Researcher: The target is the bacterial small ribosomal subunit protein uS11: MAEKGKRGTRESAAARRRGKRIVTDGLAHIHSSYNNTIITFTDRQGRTIGWSSAGAAGFKGTRKSTAFAAQTAAEGVTTNMIENHGLKSVDVFVKGPGPGRESSIRAMHAGGLRINSITDVTPIPHNGCRPPKKRRP

The starting binder is a nanobody: QVQLQESGGGLVQAGGSLRLSCAASGTIFRLLKMGWYRQAPGKERELVAGIDSGGTTLYADSVKSRFTISRDNAKNTVYLQMNSLKPEDTAVYYCAAGRKGGVDYAYWGQGTQVTVSS

The two are predicted to dock like this:
């Protein structure tokens, strides 16, 4: 049997079991810049359950593959959250203007998560300066 | 297959610093997702800091600005620089590595004790 033997597999399974929590409703944080997108899932207390980044794939950058890399990263971490942590729904918090924000959200939804809300938490200067007005194109 | 060996733990006074090291062998280190977890007595294990193959870092809120994770791919080593240590940082610290392309951490070190006295 290719069963998980008590010795090695028990140690690995115990470590994984200790790191695995079931979170059915959580938070999703997307930090998207022009060069990278970081996707982090947490419980409602903010403790990280799992995370991934577009940069981790070693994307071959000439293709503007940052959005594609973000989609790929989001797909992978979303699948893991659903299959290994029982995640069903998230409140999404998105920060930054990068092309990876939309592709990440779409990947979460396509992977089967219910998106309860999407909140843009990109910082707005409040330090007495003029409001930002750099715009999208 | 992948072996992780931690070092640098010990006893330190509050406000002090320690640097943990984790040497990895048995795979292509630059492709690994690395992390430091800790487990205090009676508590669940928690991610303290992570660094992926692209160099992106993530920190638990409780250690932001005090801890820094880094990697040296030439030495197959990941580090955790811990500054301004507090008694609540007392825990067993584990180095962890994730498989290529995976989200989960599949390989774990044996742990190194960090004790912060007041």
């Amino acid at each position: 049997m290719a069963e998980k033997g008590k010795r090695g597999t028990r140690e690995s399974a115990a470590a994984r079991r200790r790191g695995k929590r079931i979170v059915t409703d959580g938070l999703a944080h997307i930090h998207s810049s022009y060069n990278n997108t970081i996707i982090t899932f947490t419980d409602r207390q903010g403790r990280t359950i799992g995370w991934s980044s577009a940069g981790a794939a070693g994307f071959k950058g000439t293709r503007k593959s940052t959005a594609f890399a973000a989609q790929t990263a989001a797909e992978g971490v979303t699948t893991n959250m659903i299959e290994n942590h029982g995640l069903k729904s998230v409140d999404v918090f998105v920060k930054g203007p990068g092309p990876g924000r939309e592709s990440s959200i779409r990947a979460m939804h396509a992977g089967g998560l219910r998106i309860n809300s999407i909140t843009d938490v990109t910082p707005i200067p409040h330090n007495g300066c003029r409001p930002p007005k750099k715009r999208r194109p | 297959q992948v072996q992780l060996q931690e070092s640098g733990g010990g006893l330190v006074q509050a406000g002090g610093s320690l640097r943990l090291s984790c040497a990895a062998s048995g795979t292509i280190f630059r492709l690994l997702k690395m992390g430091w977890y800790r487990q205090a007595p009676g508590k669940e294990r928690e991610l303290v800091a992570g660094i992926d193959s692209g160099g992106t870092t993530l920190y638990a809120d409780s250690v932001k600005s005090r801890f820094t994770i880094s990697r040296d791919n030439a030495k197959n080593t990941v580090y955790l620089q811990m500054n301004s240590l507090k008694p609540e940082d007392t825990a067993v610290y584990y180095c962890a590595a994730g498989r290529k392309g995976g989200v989960d951490y599949a390989y774990w070190g044996q742990g190194t004790q960090v004790t912060v006295s007041s």

Where do they meet?

Modeller: The site covers target strand residues including I38, T40, W51 and S53, with neighbouring helices and loops. The binder's K33 in CDR1 hydrogen-bonds to the backbone of target W51, CDR2 lies across the strands, and V103 in CDR3 meets target V77 and N80. Numbering is sequential along each chain, not an antibody scheme. All structures and effects on binding here are computed rather than measured.

Researcher: What does D52->M do in the binder's CDR2?

Modeller: D52 rests against target W51 and A56 and hydrogen-bonds to target S53. The candidate scores far below the starting design, which remains our reference, the best so far. No reliable pose emerges. Methionine probably sacrifices the hydrogen bond while needing more room.

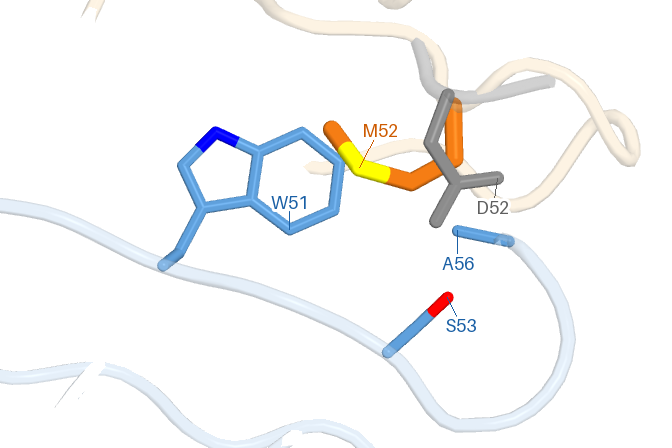
D52->M is overlaid on the earlier pose, with the old side chain gray, the new one orange, and target W51, S53 and A56 blue. Here and below, any dashes link polar atoms that lie close in one sampled model; the description keeps to bonds found in a majority of the models.

Researcher: And A106->D, in CDR3?

Modeller: A106 has no consistent contact with the target. The mutation brings a predicted gain and joins the reference. Aspartate finds no steady partner either, so the contacts don't explain why.

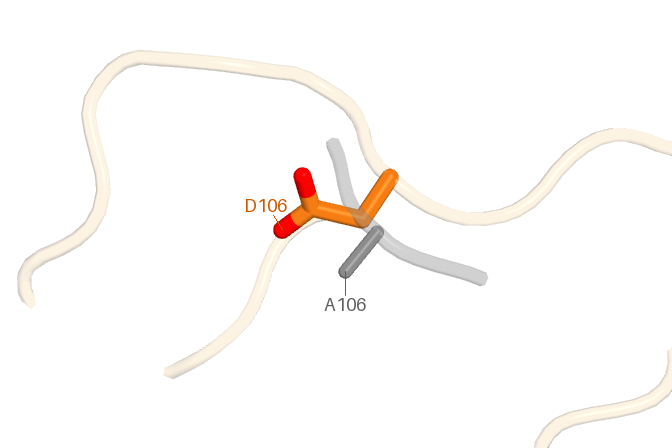
A106->D is shown with no target residue near enough to draw.

Researcher: What about D52->Y + L58->W?

Modeller: Both CDR2 residues lean on target W51, and D52 also meets target S53 and A56. The pair gives a large predicted loss, and the binder cannot be placed with confidence. The aromatic rings may crowd the strands, though their effects aren't separated.

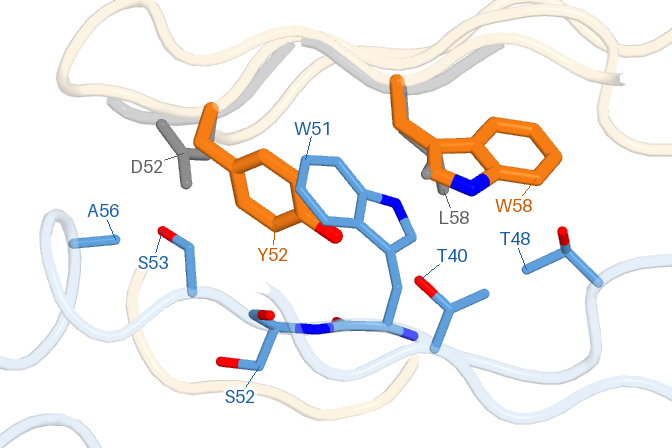
D52->Y + L58->W is overlaid on the earlier pose near target T40, W51 and S53.

Researcher: How does G50->R fare in CDR2?

Modeller: Binder G50 only grazes target W51. This candidate is predicted to bind far worse and has no dependable pose. Glycine has no side chain, so a long, charged one may have nowhere to go.

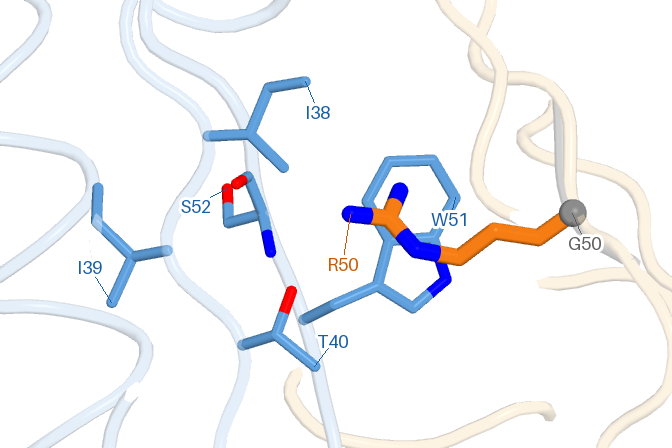
G50->R is overlaid on the earlier pose beside target I38, T40 and W51.

Researcher: What comes of T57->V + Y105->F?

Modeller: T57 in CDR2 brushes target I38, while Y105 in CDR3 hydrogen-bonds to target W51. The candidate scores below the reference. V57 keeps its light contact, but F105 merely skims target W51. Losing the tyrosine hydroxyl is a plausible cause, although the valine could contribute.

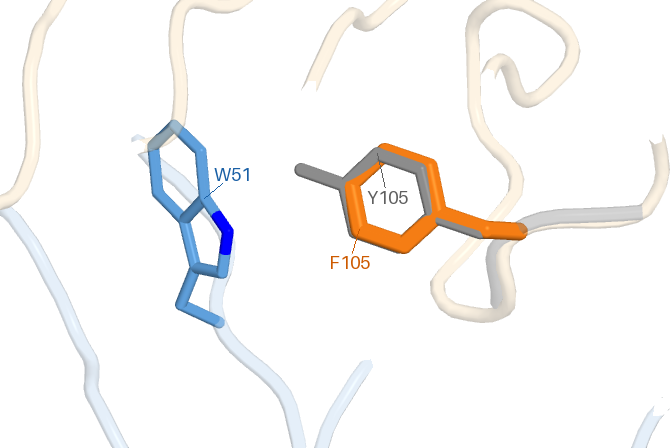
Y105->F appears beside target W51, with the old binder overlaid on the new pose.

Researcher: And G50->I + I51->M?

Modeller: The binder's G50 and I51, both in CDR2, make only faint contact with target W51. The predicted loss is large, with no trustworthy pose. Crowding at position 50 would fit the arginine result too, but the methionine's part is unknown.

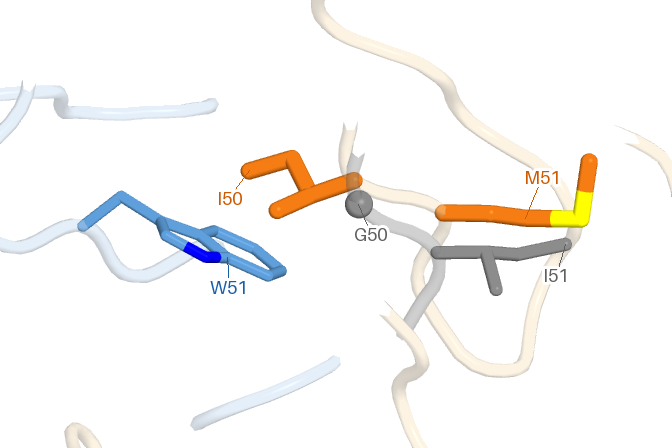
G50->I + I51->M is shown beside target W51.

Researcher: What happens with D52->T?

Modeller: It replaces the aspartate touching target W51, S53 and A56, and scores far below the reference. The binder shifts, and T52 retains only the contact with target W51. Being small and polar seems insufficient; the carboxylate's geometry or charge may matter.

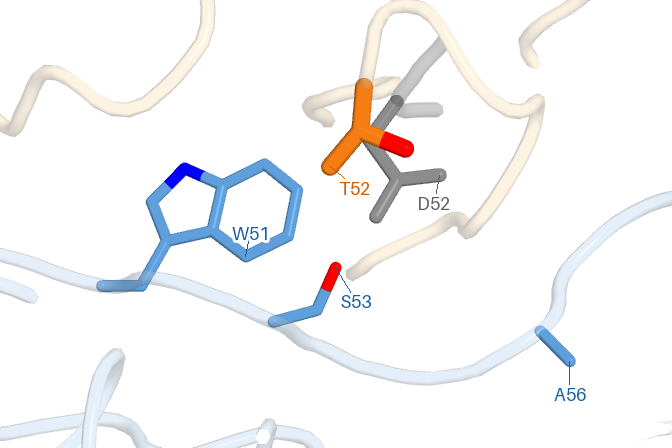
D52->T is shown with target W51, S53 and A56.

Researcher: How about G102->Q in CDR3?

Modeller: G102 has no lasting target contact. The candidate is predicted to bind better and becomes the reference. The pose moves, yet Q102 gains no steady partner. Replacing a flexible glycine might restrict the loop's shape, but the contacts offer no explanation.

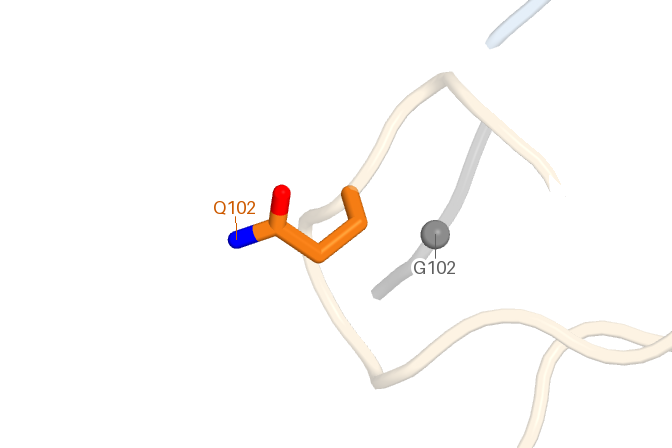
G102->Q is shown with no target residue within drawing range.

Researcher: What does G54->A + G98->A do?

Modeller: G54 in CDR2 lightly touches target G55, and G98 in CDR3 has no regular partner. This scores above the reference, so both mutations carry forward. In a shifted pose, A54 settles against target G55, while A98 stays unengaged. Binder T56 gains contact with target W51, and binder D104 with target K20. A methyl group may fill a small gap by the helix, though neither alanine can be credited alone.

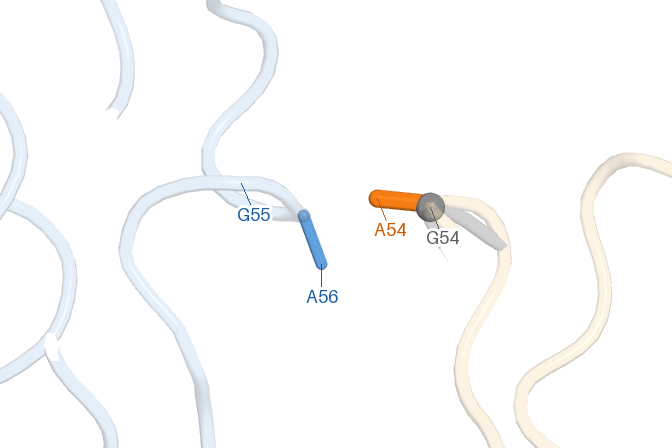
G54->A is shown beside target G55 and A56.

Researcher: And G50->F + D106->S?

Modeller: Binder G50 skims target W51, and D106 holds no steady contact. The candidate is predicted to bind far worse, and its placement is uncertain. Every candidate enlarging position 50 has lost its pose, suggesting a lack of space, although the serine's effect isn't isolated.

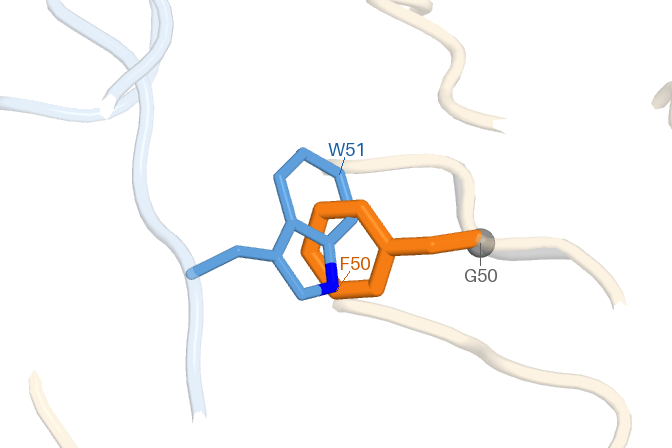
G50->F is overlaid on the earlier pose next to target W51.

Researcher: What about L58->K?

Modeller: L58 now sits against target T40 and W51. Lysine brings a large predicted loss and no convincing pose. This patch probably suits a compact hydrophobic side chain, and burying a charge there would be costly.

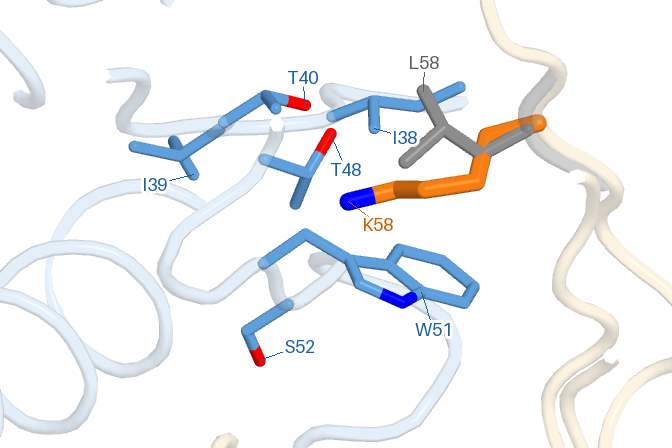
L58->K is overlaid on the earlier pose near target I38, T40, T48 and W51.

Researcher: How does Q102->F compare?

Modeller: Q102 has no stable target partner. The candidate scores about level with the reference, which keeps glutamine. F102 forms no lasting contact either, suggesting this position tolerates quite different side chains.

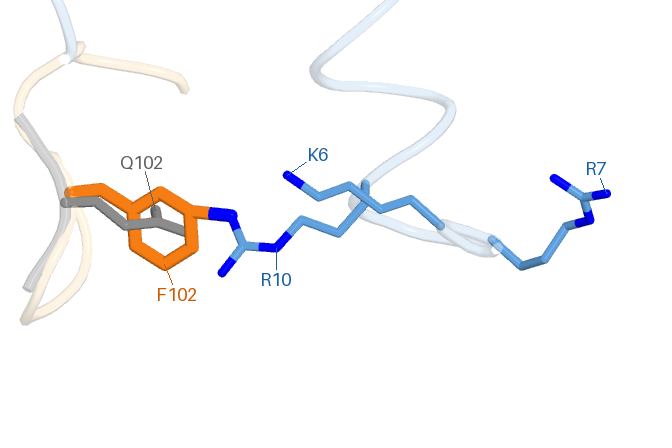
Q102->F is shown with target K6, R7 and R10.

Researcher: And D104->L, in CDR3?

Modeller: D104 lies against target K20, forms a salt bridge with it, and hydrogen-bonds to target H85. The mutation gives a predicted loss. Leucine meets target N84 instead, and binder E44 gains contact with target R21, while binder T56 leaves target W51. The new packing apparently cannot replace the charge pairing and hydrogen bond.

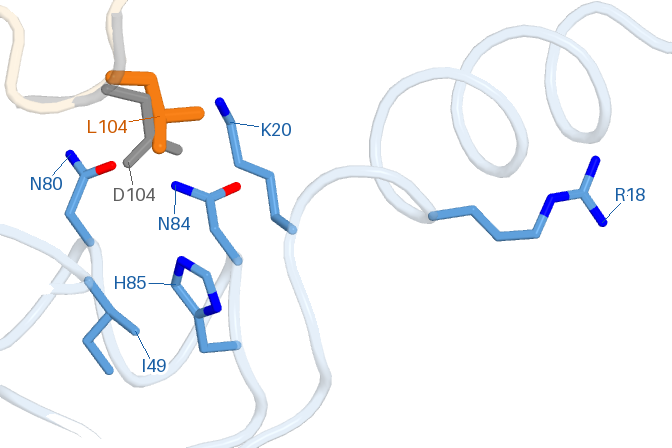
D104->L is shown among target residues including K20, N84 and H85.

Researcher: What follows from L58->F + R99->N?

Modeller: L58 touches target T40 and W51; R99 in CDR3 has no persistent contact. The candidate scores below the reference. F58 keeps those partners and adds target T48, binder V103 reaches target G50, and N99 stays unengaged. The added contacts don't explain the loss: the ring may fit less well, or removing arginine may cost something indirectly.

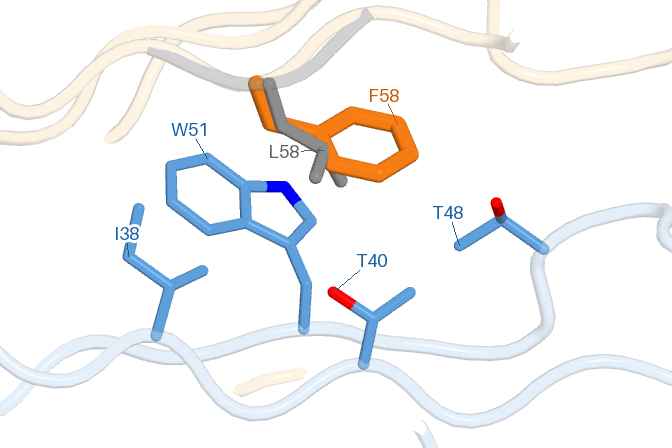
L58->F is shown with target I38, T40, T48 and W51.

Researcher: What about D106->A, restoring the starting residue?

Modeller: D106 still lacks a steady partner. Predicted binding is essentially unchanged, so aspartate stays. Alanine makes no regular contact either. The earlier advantage of aspartate may have depended on the surrounding sequence or pose, which have since changed.

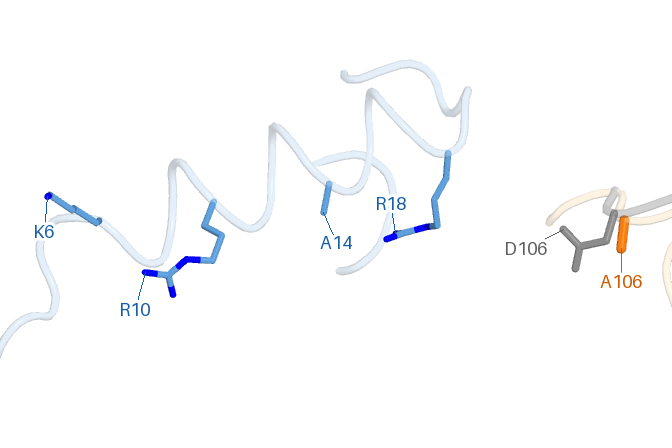
D106->A is shown with target K6, R10, A14 and R18.

Researcher: How does A54->L fare?

Modeller: A54 nestles against target G55. With leucine, the candidate is predicted to bind worse. L54 keeps that contact, but binder T56 loses its packing against target W51 and S53 and its hydrogen bond to the latter. The extra bulk probably pushes CDR2 away from the strand.

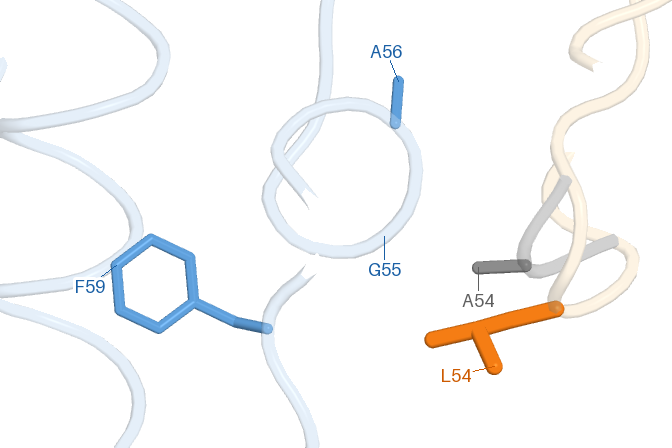
A54->L is shown beside target G55, A56 and F59.

Researcher: And D52->I?

Modeller: D52 still meets target W51 and A56 and hydrogen-bonds to target S53. The candidate scores far below the reference. The binder moves, leaving I52 touching only target W51. Binder A54 loses target G55, and binder T56 loses its contact with target W51 and its bond to target S53. As the other replacements suggest, aspartate may hold this loop in position.

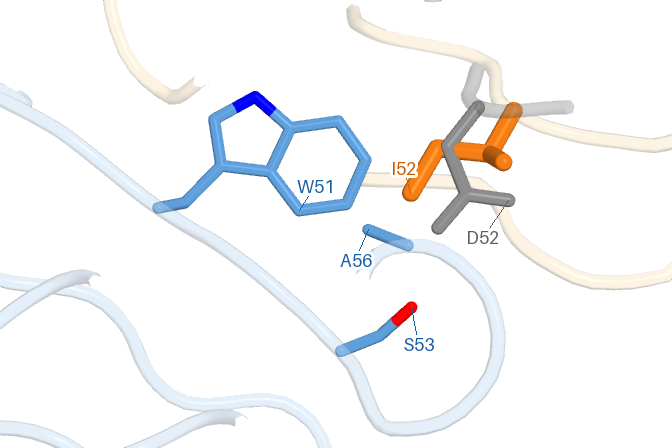
D52->I is shown with target W51, S53 and A56.

Researcher: Which design is best overall?

Modeller: The one carrying G54->A + G98->A + G102->Q + A106->D, which scores far above the start and has a confidently predicted interface: QVQLQESGGGLVQAGGSLRLSCAASGTIFRLLKMGWYRQAPGKERELVAGIDSAGTTLYADSVKSRFTISRDNAKNTVYLQMNSLKPEDTAVYYCAAARKGQVDYDYWGQGTQVTVSS

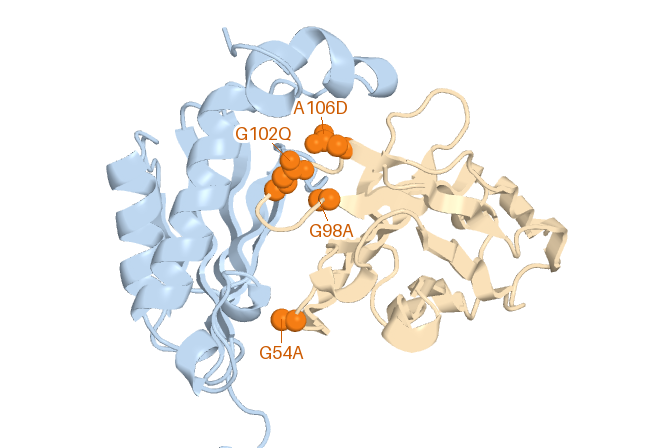
The final complex shows the target in pale blue and the binder in pale orange, with side chains that differ from the start as orange spheres.

Researcher: So what does this target want from a binder?

Modeller: The predictions favor a close CDR2 fit around target W51 and S53. On the binder, that means glycine at 50, a hydrogen-bonding aspartate at 52, a small residue such as alanine at 54, and hydrophobic leucine at 58. In CDR3, they favor an acidic D104 facing target K20 and H85, and probably the hydroxyl of Y105 for target W51. Position 102 accepts glutamine or phenylalanine.

The binder's K33, T56 and V103 also carry the modelled interface, as do framework L47, against target T48, and framework E44, which forms salt bridges with target R21 and R47. No candidate varies these, so their alternatives are unknown. The predictions argue against adding bulk at binder position 50, putting a large residue at 54 or a positive charge at 58, and giving up the aspartate at 52 or 104.